Side-chain replacements in a minibinder against S-adenosylmethionine decarboxylase

The target was an archaeal S-adenosylmethionine decarboxylase proenzyme, the precursor of an enzyme in polyamine synthesis. The site comprised a stretch of beta sheet with a neighbouring helix and loops.

Target sequence: MKVGVGIHIIADFYGVDSKLISTTERMYPIIEGAVKYGRLTKISSDYYQFRPQGASGVVLLAESHLSFHTWPEYGLVTLDIYTCGDPKTADDAFEYLTRELKPTSVTTRKIVRGDLVGEEGLNEMQVEIH

Starting minibinder, 77 residues: SSNMTEEEKKALRAALRQEIINLKESIETLEELIARVENGEKIPSAKGFLTLAWLRELKAMKEAALERAQAELAAVQ

The predicted pose of the binder on its target:
């Protein structure tokens, strides 16, 4: 069993259709759908529309959050899902996002947060602040 | 400044309308959670269970944000 206070999935979706990710109107159903598909408990959300294009948002979850930024000029979505609950919920939400965003490639990292007992190697993965 | 083009005004109004939609949906979600907790459901959170006090405070904050967004939209008209 994992020890810690949560699992964090950090993902970059490349080659995403720029029209799909240009507006909060288009991103809203995709993000909310991922939360529902993953059976994450939504509390509230905030979305922000950039001009002339691009969207950001955060969904506050009982188990933590999901946040994203889009870069239509690069066909890119940057996203993270943090959950203190069942890791499968974050994995399922990520699966939904991949299916709906239809990227040509995805890079991901999965990180255990808050090492409480015996998971000492996680600190070695942190980026040094210069 | 008040010297925005008509195209800029249209984009701003669209963004504000979407923000208003999102705020209303969040308030509805909070109302549903409040009702569930009032009916005795224990809804898990990271550090125990969701409380009525916290849910009601967050709802009030979203209601204030909605009022501000609606006023901002009216000012662009």
């Amino acid at each position: 069993m994992k020890v810690g206070v949560g699992i964090h999935i950090i993902a970059d979706f490349y080659g995403v259709d720029s029209k799909l990710i240009s507006t909060t109107e288009r991103m809203y159903p995709i993000i909310e759908g991922a939360v529902k598909y993953g059976r994450l408990t939504k509390i509230s959300s905030d979305y922000y529309q950039f001009r002339p294009q691009g969207a950001s948002g955060v969904v506050l979850l009982a188990e933590s959050h999901l946040s994203f930024h889009t870069w239509p000029e690069y066909g890119l979505v940057t996203l993270d899902i943090y959950t203190c609950g069942d890791p499968k919920t974050a994995d399922d939400a990520f699966e939904y996002l991949t299916r709906e965003l239809k990227p040509t490639s995805v890079t991901t990292r999965k990180i255990v947060r808050g090492d409480l007992v015996g998971e000492e190697g996680l600190n070695e993965m942190q980026v040094e602040i210069h | 400044s008040s010297n925005m083009t008509e195209e800029e005004k249209k984009a701003l109004r669209a963004a504000l309308r979407q923000e208003i939609i999102n705020l209303k949906e969040s308030i509805e979600t909070l109302e549903e959670l409040i009702a569930r907790v009032e009916n005795g459901e224990k809804i898990p959170s990271a550090k125990g269970f969701l409380t009525l006090a916290w849910l009601r405070e967050l709802k009030a904050m979203k209601e204030a944000a909605l009022e501000r967004a609606q006023a901002e939209l009216a000012a662009v008209q």

All structures and binding changes here were computed predictions, and none was observed experimentally. Each trial modified the incumbent, the best design so far, and only improvements were carried forward.

Trial 1, S26D with T29N in the binder's first helix, appeared beneficial to predicted binding and became the incumbent. The starting design had no reliable placement on the target. Now Asp26 formed a salt bridge with target Lys42, rested against Ser44 and hydrogen-bonded to the Ser45 backbone, while binder Asn29 bonded to the backbone of target Lys42 and Ile43. Together they probably anchored the helix along exposed polar groups.

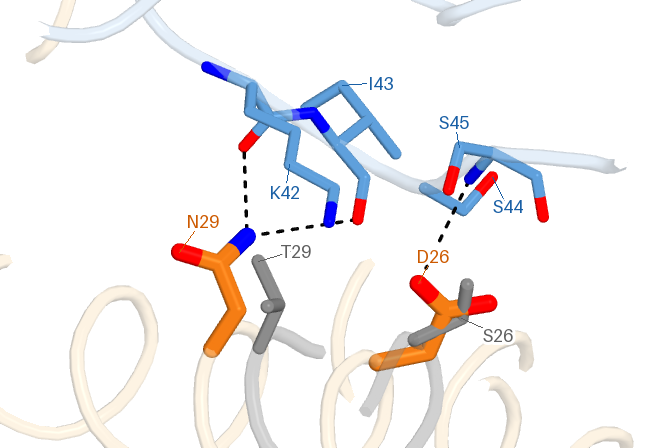
S26D and T29N beside target Lys42 to Ser45, with old side chains gray, new ones orange and target residues blue. Here and below, any dashes link polar atoms that lie close in one sampled model; the text follows the consensus of the predictions, so the two can differ.

For this binder, N22Y in trial 2 was predicted to be binding-neutral. In the first helix, Asn22 had leaned on target Tyr28. Tyrosine also reached target Tyr47 and hydrogen-bonded to Thr24, but the added contacts brought no evident gain, so Asn22 stayed.

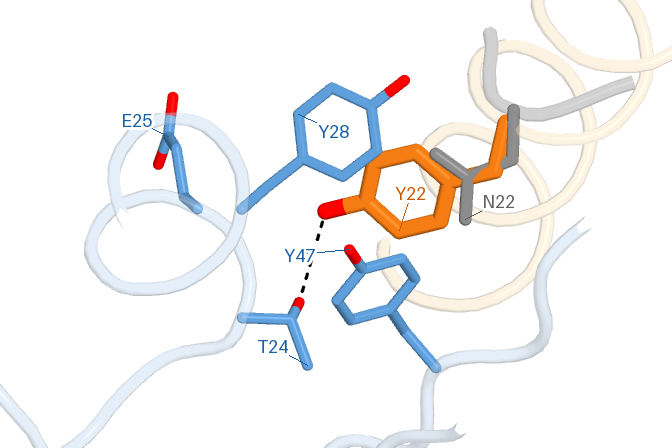
N22Y near target Thr24, Tyr28 and Tyr47.

In trial 3, the modelled interaction with the D26L, L33V variant suffered badly, and the binder could no longer be placed reliably. Its Leu33 had only grazed target Thr41 to Ile43, so the likelier cause was losing Asp26, whose salt bridge and hydrogen bond leucine cannot reproduce.

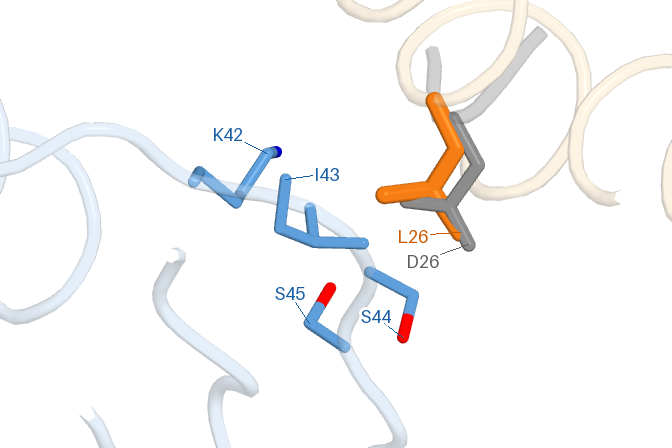
D26L beside target Lys42 to Ser45.

For trial 4's L30A, I43A variant, expected binding was weaker than the incumbent's. Binder Leu30, in the first helix, had just brushed target Ile43, and the binder's own Ile43, in the loop, had brushed target Thr41. Such marginal contacts did not explain why the variant lacked a dependable pose.

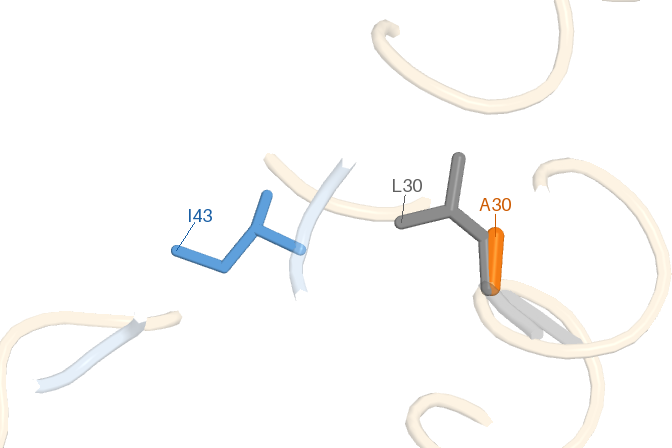
L30A next to target Ile43.

The P44G, W54H variant of trial 5 was predicted to engage the target less strongly than the incumbent. In the second helix, Trp54 had covered target Ile43 and Leu60, whereas the more polar histidine made no lasting contact. Binder loop residues Ala46 and Leu50 also lost their hold on target Ala62, perhaps because glycine loosened the loop. Either replacement could have been responsible.

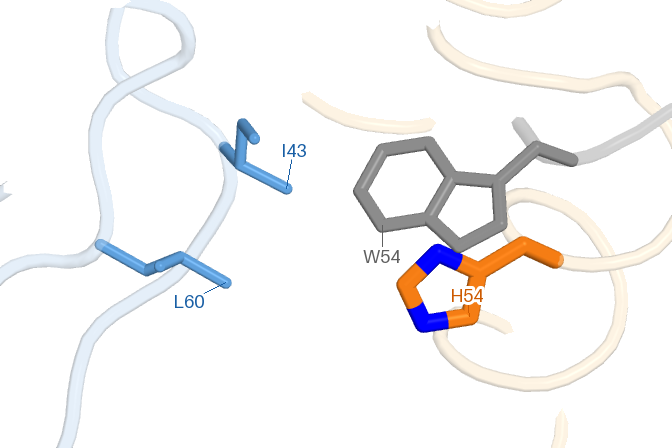
W54H opposite target Ile43 and Leu60.

Trial 6, N22Y with N29E, appeared highly detrimental to predicted binding, leaving the binder's position uncertain. Since N22Y alone had been neutral, suspicion fell on N29E. Glutamate is longer than asparagine and cannot donate hydrogen bonds to the target's backbone carbonyls.

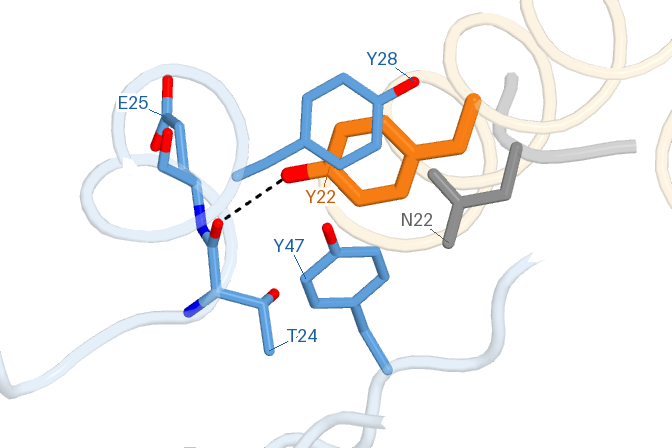
N22Y with target Thr24, Glu25, Tyr28 and Tyr47.

For this binder, D26L with P44N in trial 7 greatly hindered computed binding, and no convincing pose emerged. Binder Pro44 had only skimmed target Ala62 and Glu63. A repeat collapse with D26L strengthened the case for Asp26, although neither trial isolated it.

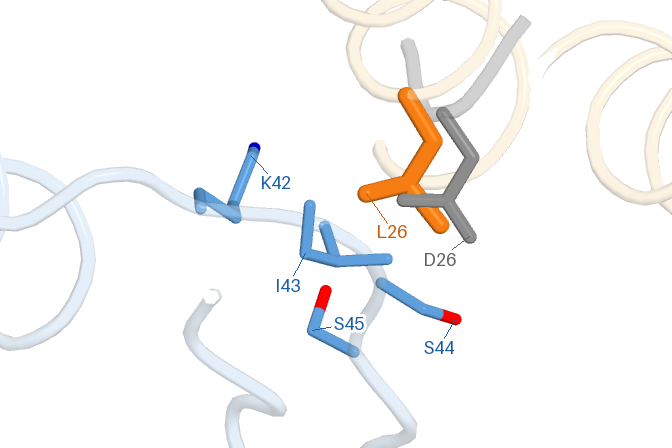
D26L facing target Lys42, Ser44 and Ser45.

In trial 8, the predicted interaction with the S1N, A46V variant was essentially unaffected, and neither replacement was kept. Binder position 1 made no stable contact either way. Val46 added packing against target Glu63 and retained the bond to Ala62, which ran backbone to backbone and so could plausibly accommodate either side chain.

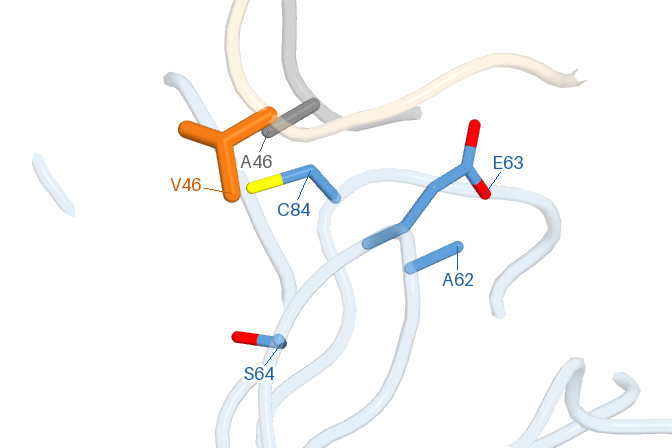
A46V near target Ala62, Glu63 and Cys84.

For trial 9's W54F variant, expected binding was on par with the incumbent's, so Trp54 stayed. Phenylalanine gave up target Leu60 but still lay against Ile43, suggesting that a hydrophobic ring over that residue was sufficient.

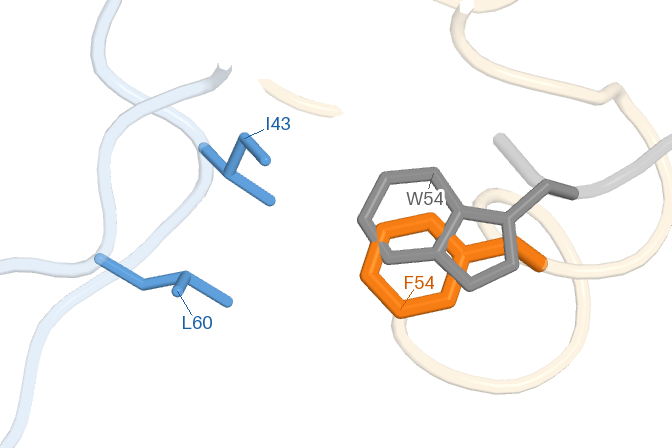
W54F opposite target Ile43 and Leu60.

The N29S, K62A variant of trial 10 engaged the target far less strongly in the prediction, with no trustworthy placement. Serine may have been too short to reach the target backbone as Asn29 had. Binder Lys62, in the second helix, had barely met target Ser44 and Ser45, though losing its charge could also have mattered.

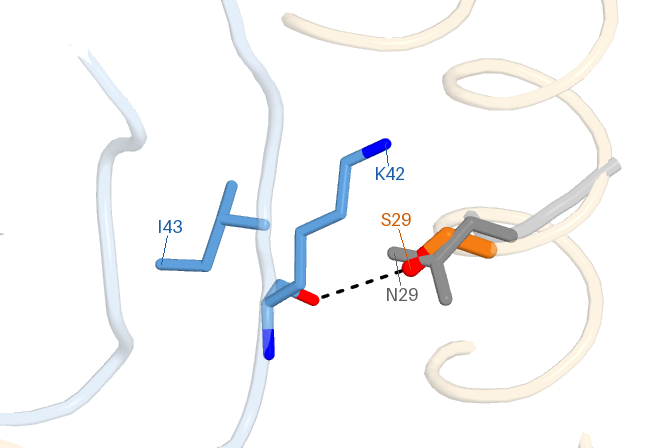
N29S beside target Lys42 and Ile43.

For this binder, N22Q with L30Y in trial 11 hindered modelled binding. Gln22 hydrogen-bonded to target Ser45, and Tyr30 to the target's Ile43 backbone, but binder Asp26 and Asn29 lost their bonds to those same residues. The newcomers seemed to displace better interactions, despite extra packing elsewhere.

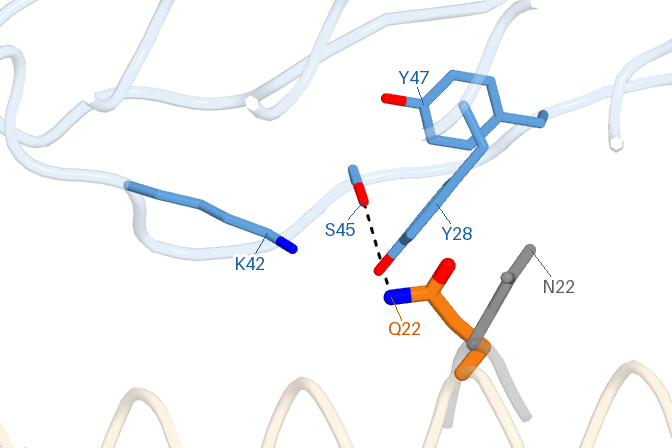
N22Q among target Tyr28, Lys42, Ser45 and Tyr47.

In trial 12, the computed interaction with the L30F, P44I variant suffered, and its pose became uncertain. Both original binder residues had touched the target only lightly, so the contacts offered no clear explanation.

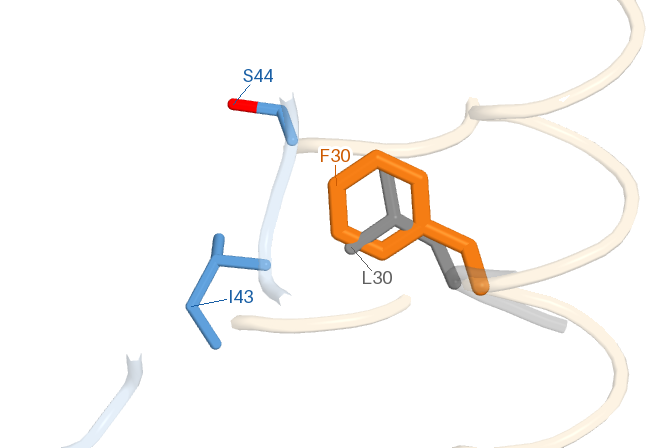
L30F next to target Ile43 and Ser44.

For trial 13's A15I, Q18F variant, expected binding was stronger than the incumbent's, and both first-helix replacements were carried forward. Gln18 had merely grazed target Thr24, but Phe18 settled against Thr24, Glu25, Tyr28 and Tyr47, a target patch whose tyrosines should suit an aromatic ring. Binder position 15 made no persistent contact before or after.

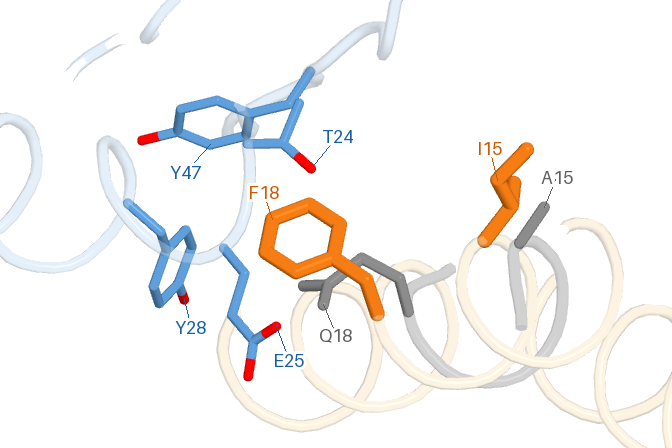
Q18F and A15I with target Thr24, Glu25, Tyr28 and Tyr47.

The F18S variant of trial 14 was predicted to engage the target far less strongly than the new incumbent. Serine abandoned that whole patch, and binder Asp26 lost its salt bridge to target Lys42. New contacts from the binder's loop did not compensate. This single replacement supported Phe18 as an anchor.

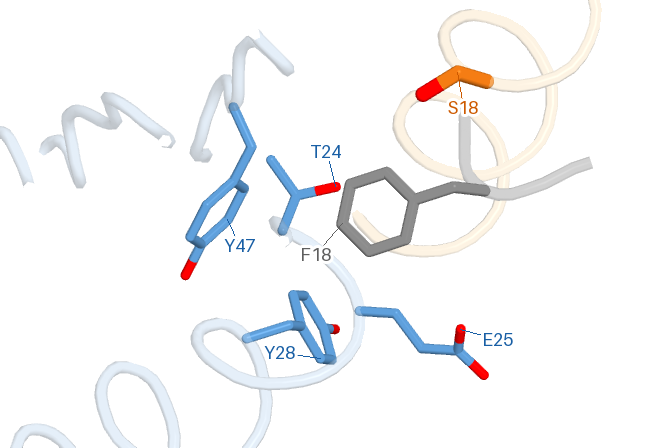
F18S facing target Thr24, Glu25, Tyr28 and Tyr47.

Trial 15, S45H with A46P in the binder's loop, appeared detrimental to predicted binding. His45 remained as peripheral as serine had been. Pro46 touched target Glu63 and Cys84 but lost the backbone bond to Ala62, plausibly because proline has no amide hydrogen. Binder Leu50 also left target Ala62.

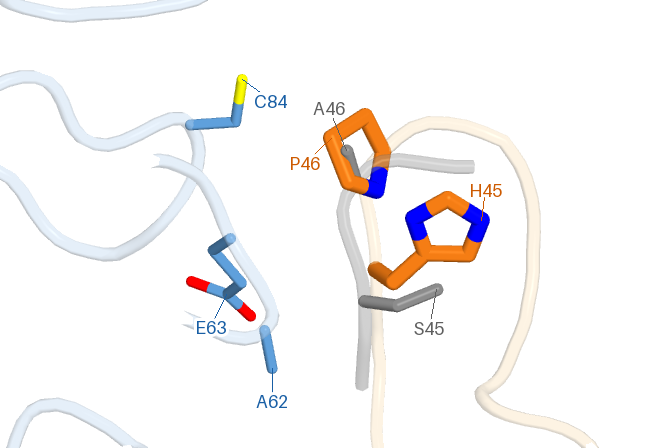
A46P and S45H near target Ala62, Glu63 and Cys84.

For this binder, I21F in trial 16 helped predicted binding and joined the incumbent. Ile21, in the first helix, had made no consistent contact, whereas phenylalanine reached target Tyr28, probably extending the aromatic cluster around binder Phe18. Binder Lys62 also gained a salt bridge with target Asp46.

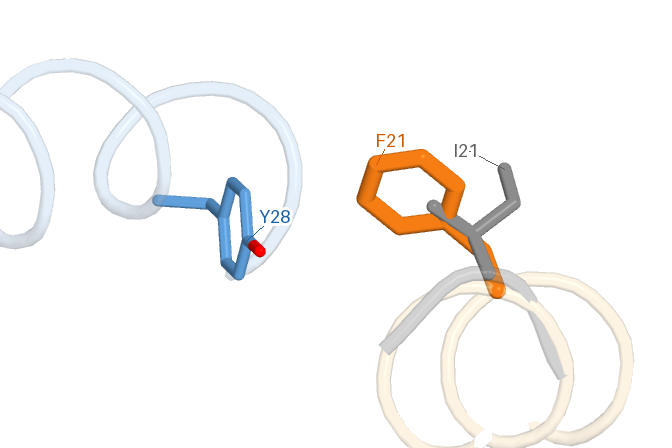
I21F beside target Tyr28.

In trial 17, the modelled interaction with the F21Y, L33Y variant suffered severely. Tyr21 still met target Tyr28, and binder Tyr33 spread from target Ile43 onto Thr41 and Lys42, adding a backbone hydrogen bond. Binder Leu50 lost target Ala62, but the contacts hardly explained so large a drop.

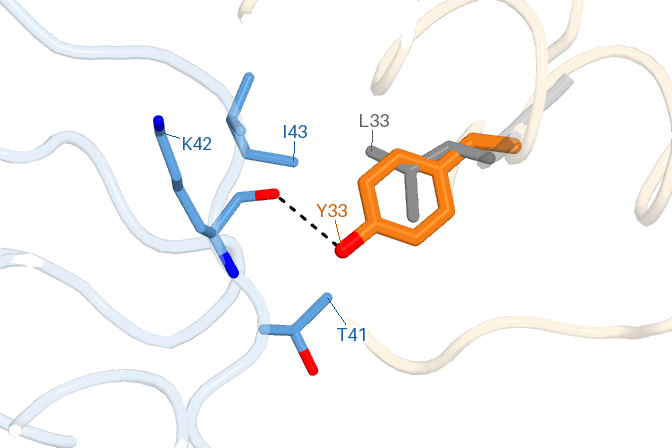
L33Y against target Thr41, Lys42 and Ile43.

For trial 18's E25H, D26E variant, expected binding was much weaker than the incumbent's. Binder position 25 still only brushed target Tyr28. Glu26 kept the charge yet lost the salt bridge to target Lys42, while binder Asn22, Asn29 and Leu33 all shed contacts. The extra methylene may have nudged the helix out of position.

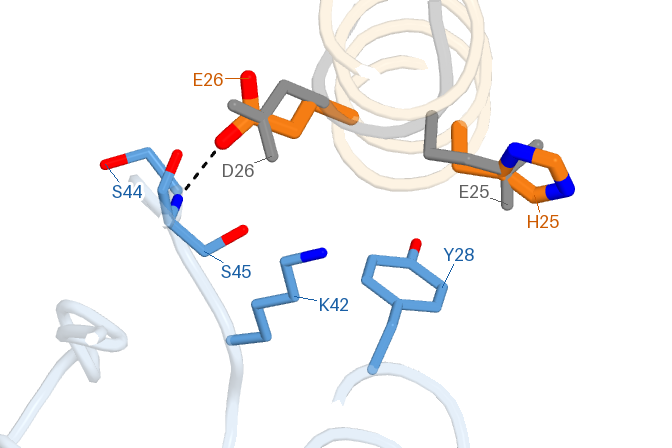
D26E and E25H with target Tyr28, Lys42, Ser44 and Ser45.

The F18I, N22Y variant of trial 19 was computed to engage the target far less strongly than the incumbent. Ile18, though hydrophobic, retained none of the ring's contacts. Tyr22 traded asparagine's hydrogen bonding to target Ser45 for Thr24, and binder Lys62 lost its salt bridge. F18I was the likelier cause, although N22Y had been neutral only in an earlier design.

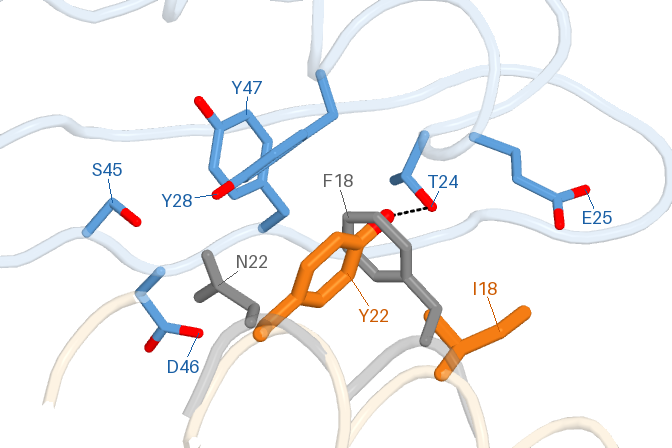
N22Y and F18I among target Thr24, Tyr28, Ser45 and Tyr47.

The best design overall came from trial 16 and carried A15I, Q18F, I21F, S26D and T29N. It had a confidently modelled interface and far better predicted binding than the start.

Final sequence: SSNMTEEEKKALRAILRFEIFNLKEDIENLEELIARVENGEKIPSAKGFLTLAWLRELKAMKEAALERAQAELAAVQ

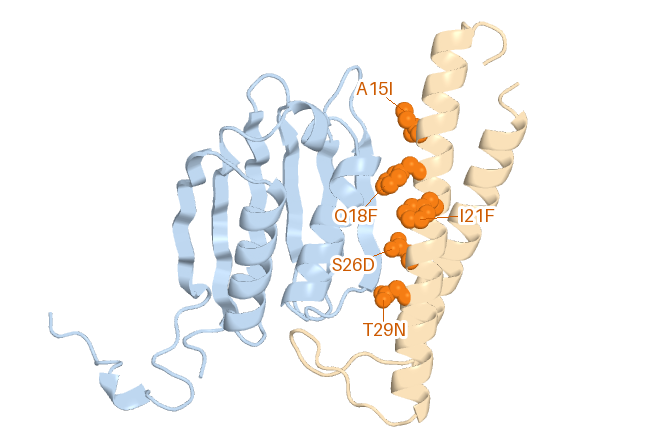
The final complex, with the target pale blue, the binder pale orange and side chains changed from the start as orange spheres.

Against this target, the predictions favored a first helix combining aromatic packing with closely fitted polar groups. That meant phenylalanine at binder positions 18 and 21 around target Tyr28, Asn22 bonding to target Ser45, Asp26 pairing with target Lys42, and Asn29 bonding to the adjacent backbone. Support came from binder Leu33, Leu50 and a hydrophobic ring at 54 around target Ile43, and from a backbone at 46 able to bond with target Ala62. Binder Ile15 ended up against target Gln49 and binder Lys62 against Asp46, though neither was tested alone.

The predictions disfavored serine at binder position 18. With less certainty, because the replacements came in pairs, they also argued against isoleucine at 18, changes of length or charge at 26 and 29, proline at 46, histidine at 54, tyrosines at 21 and 33 together, and replacing Leu30 or Pro44. They favored adding contacts only where the existing anchors stayed in place.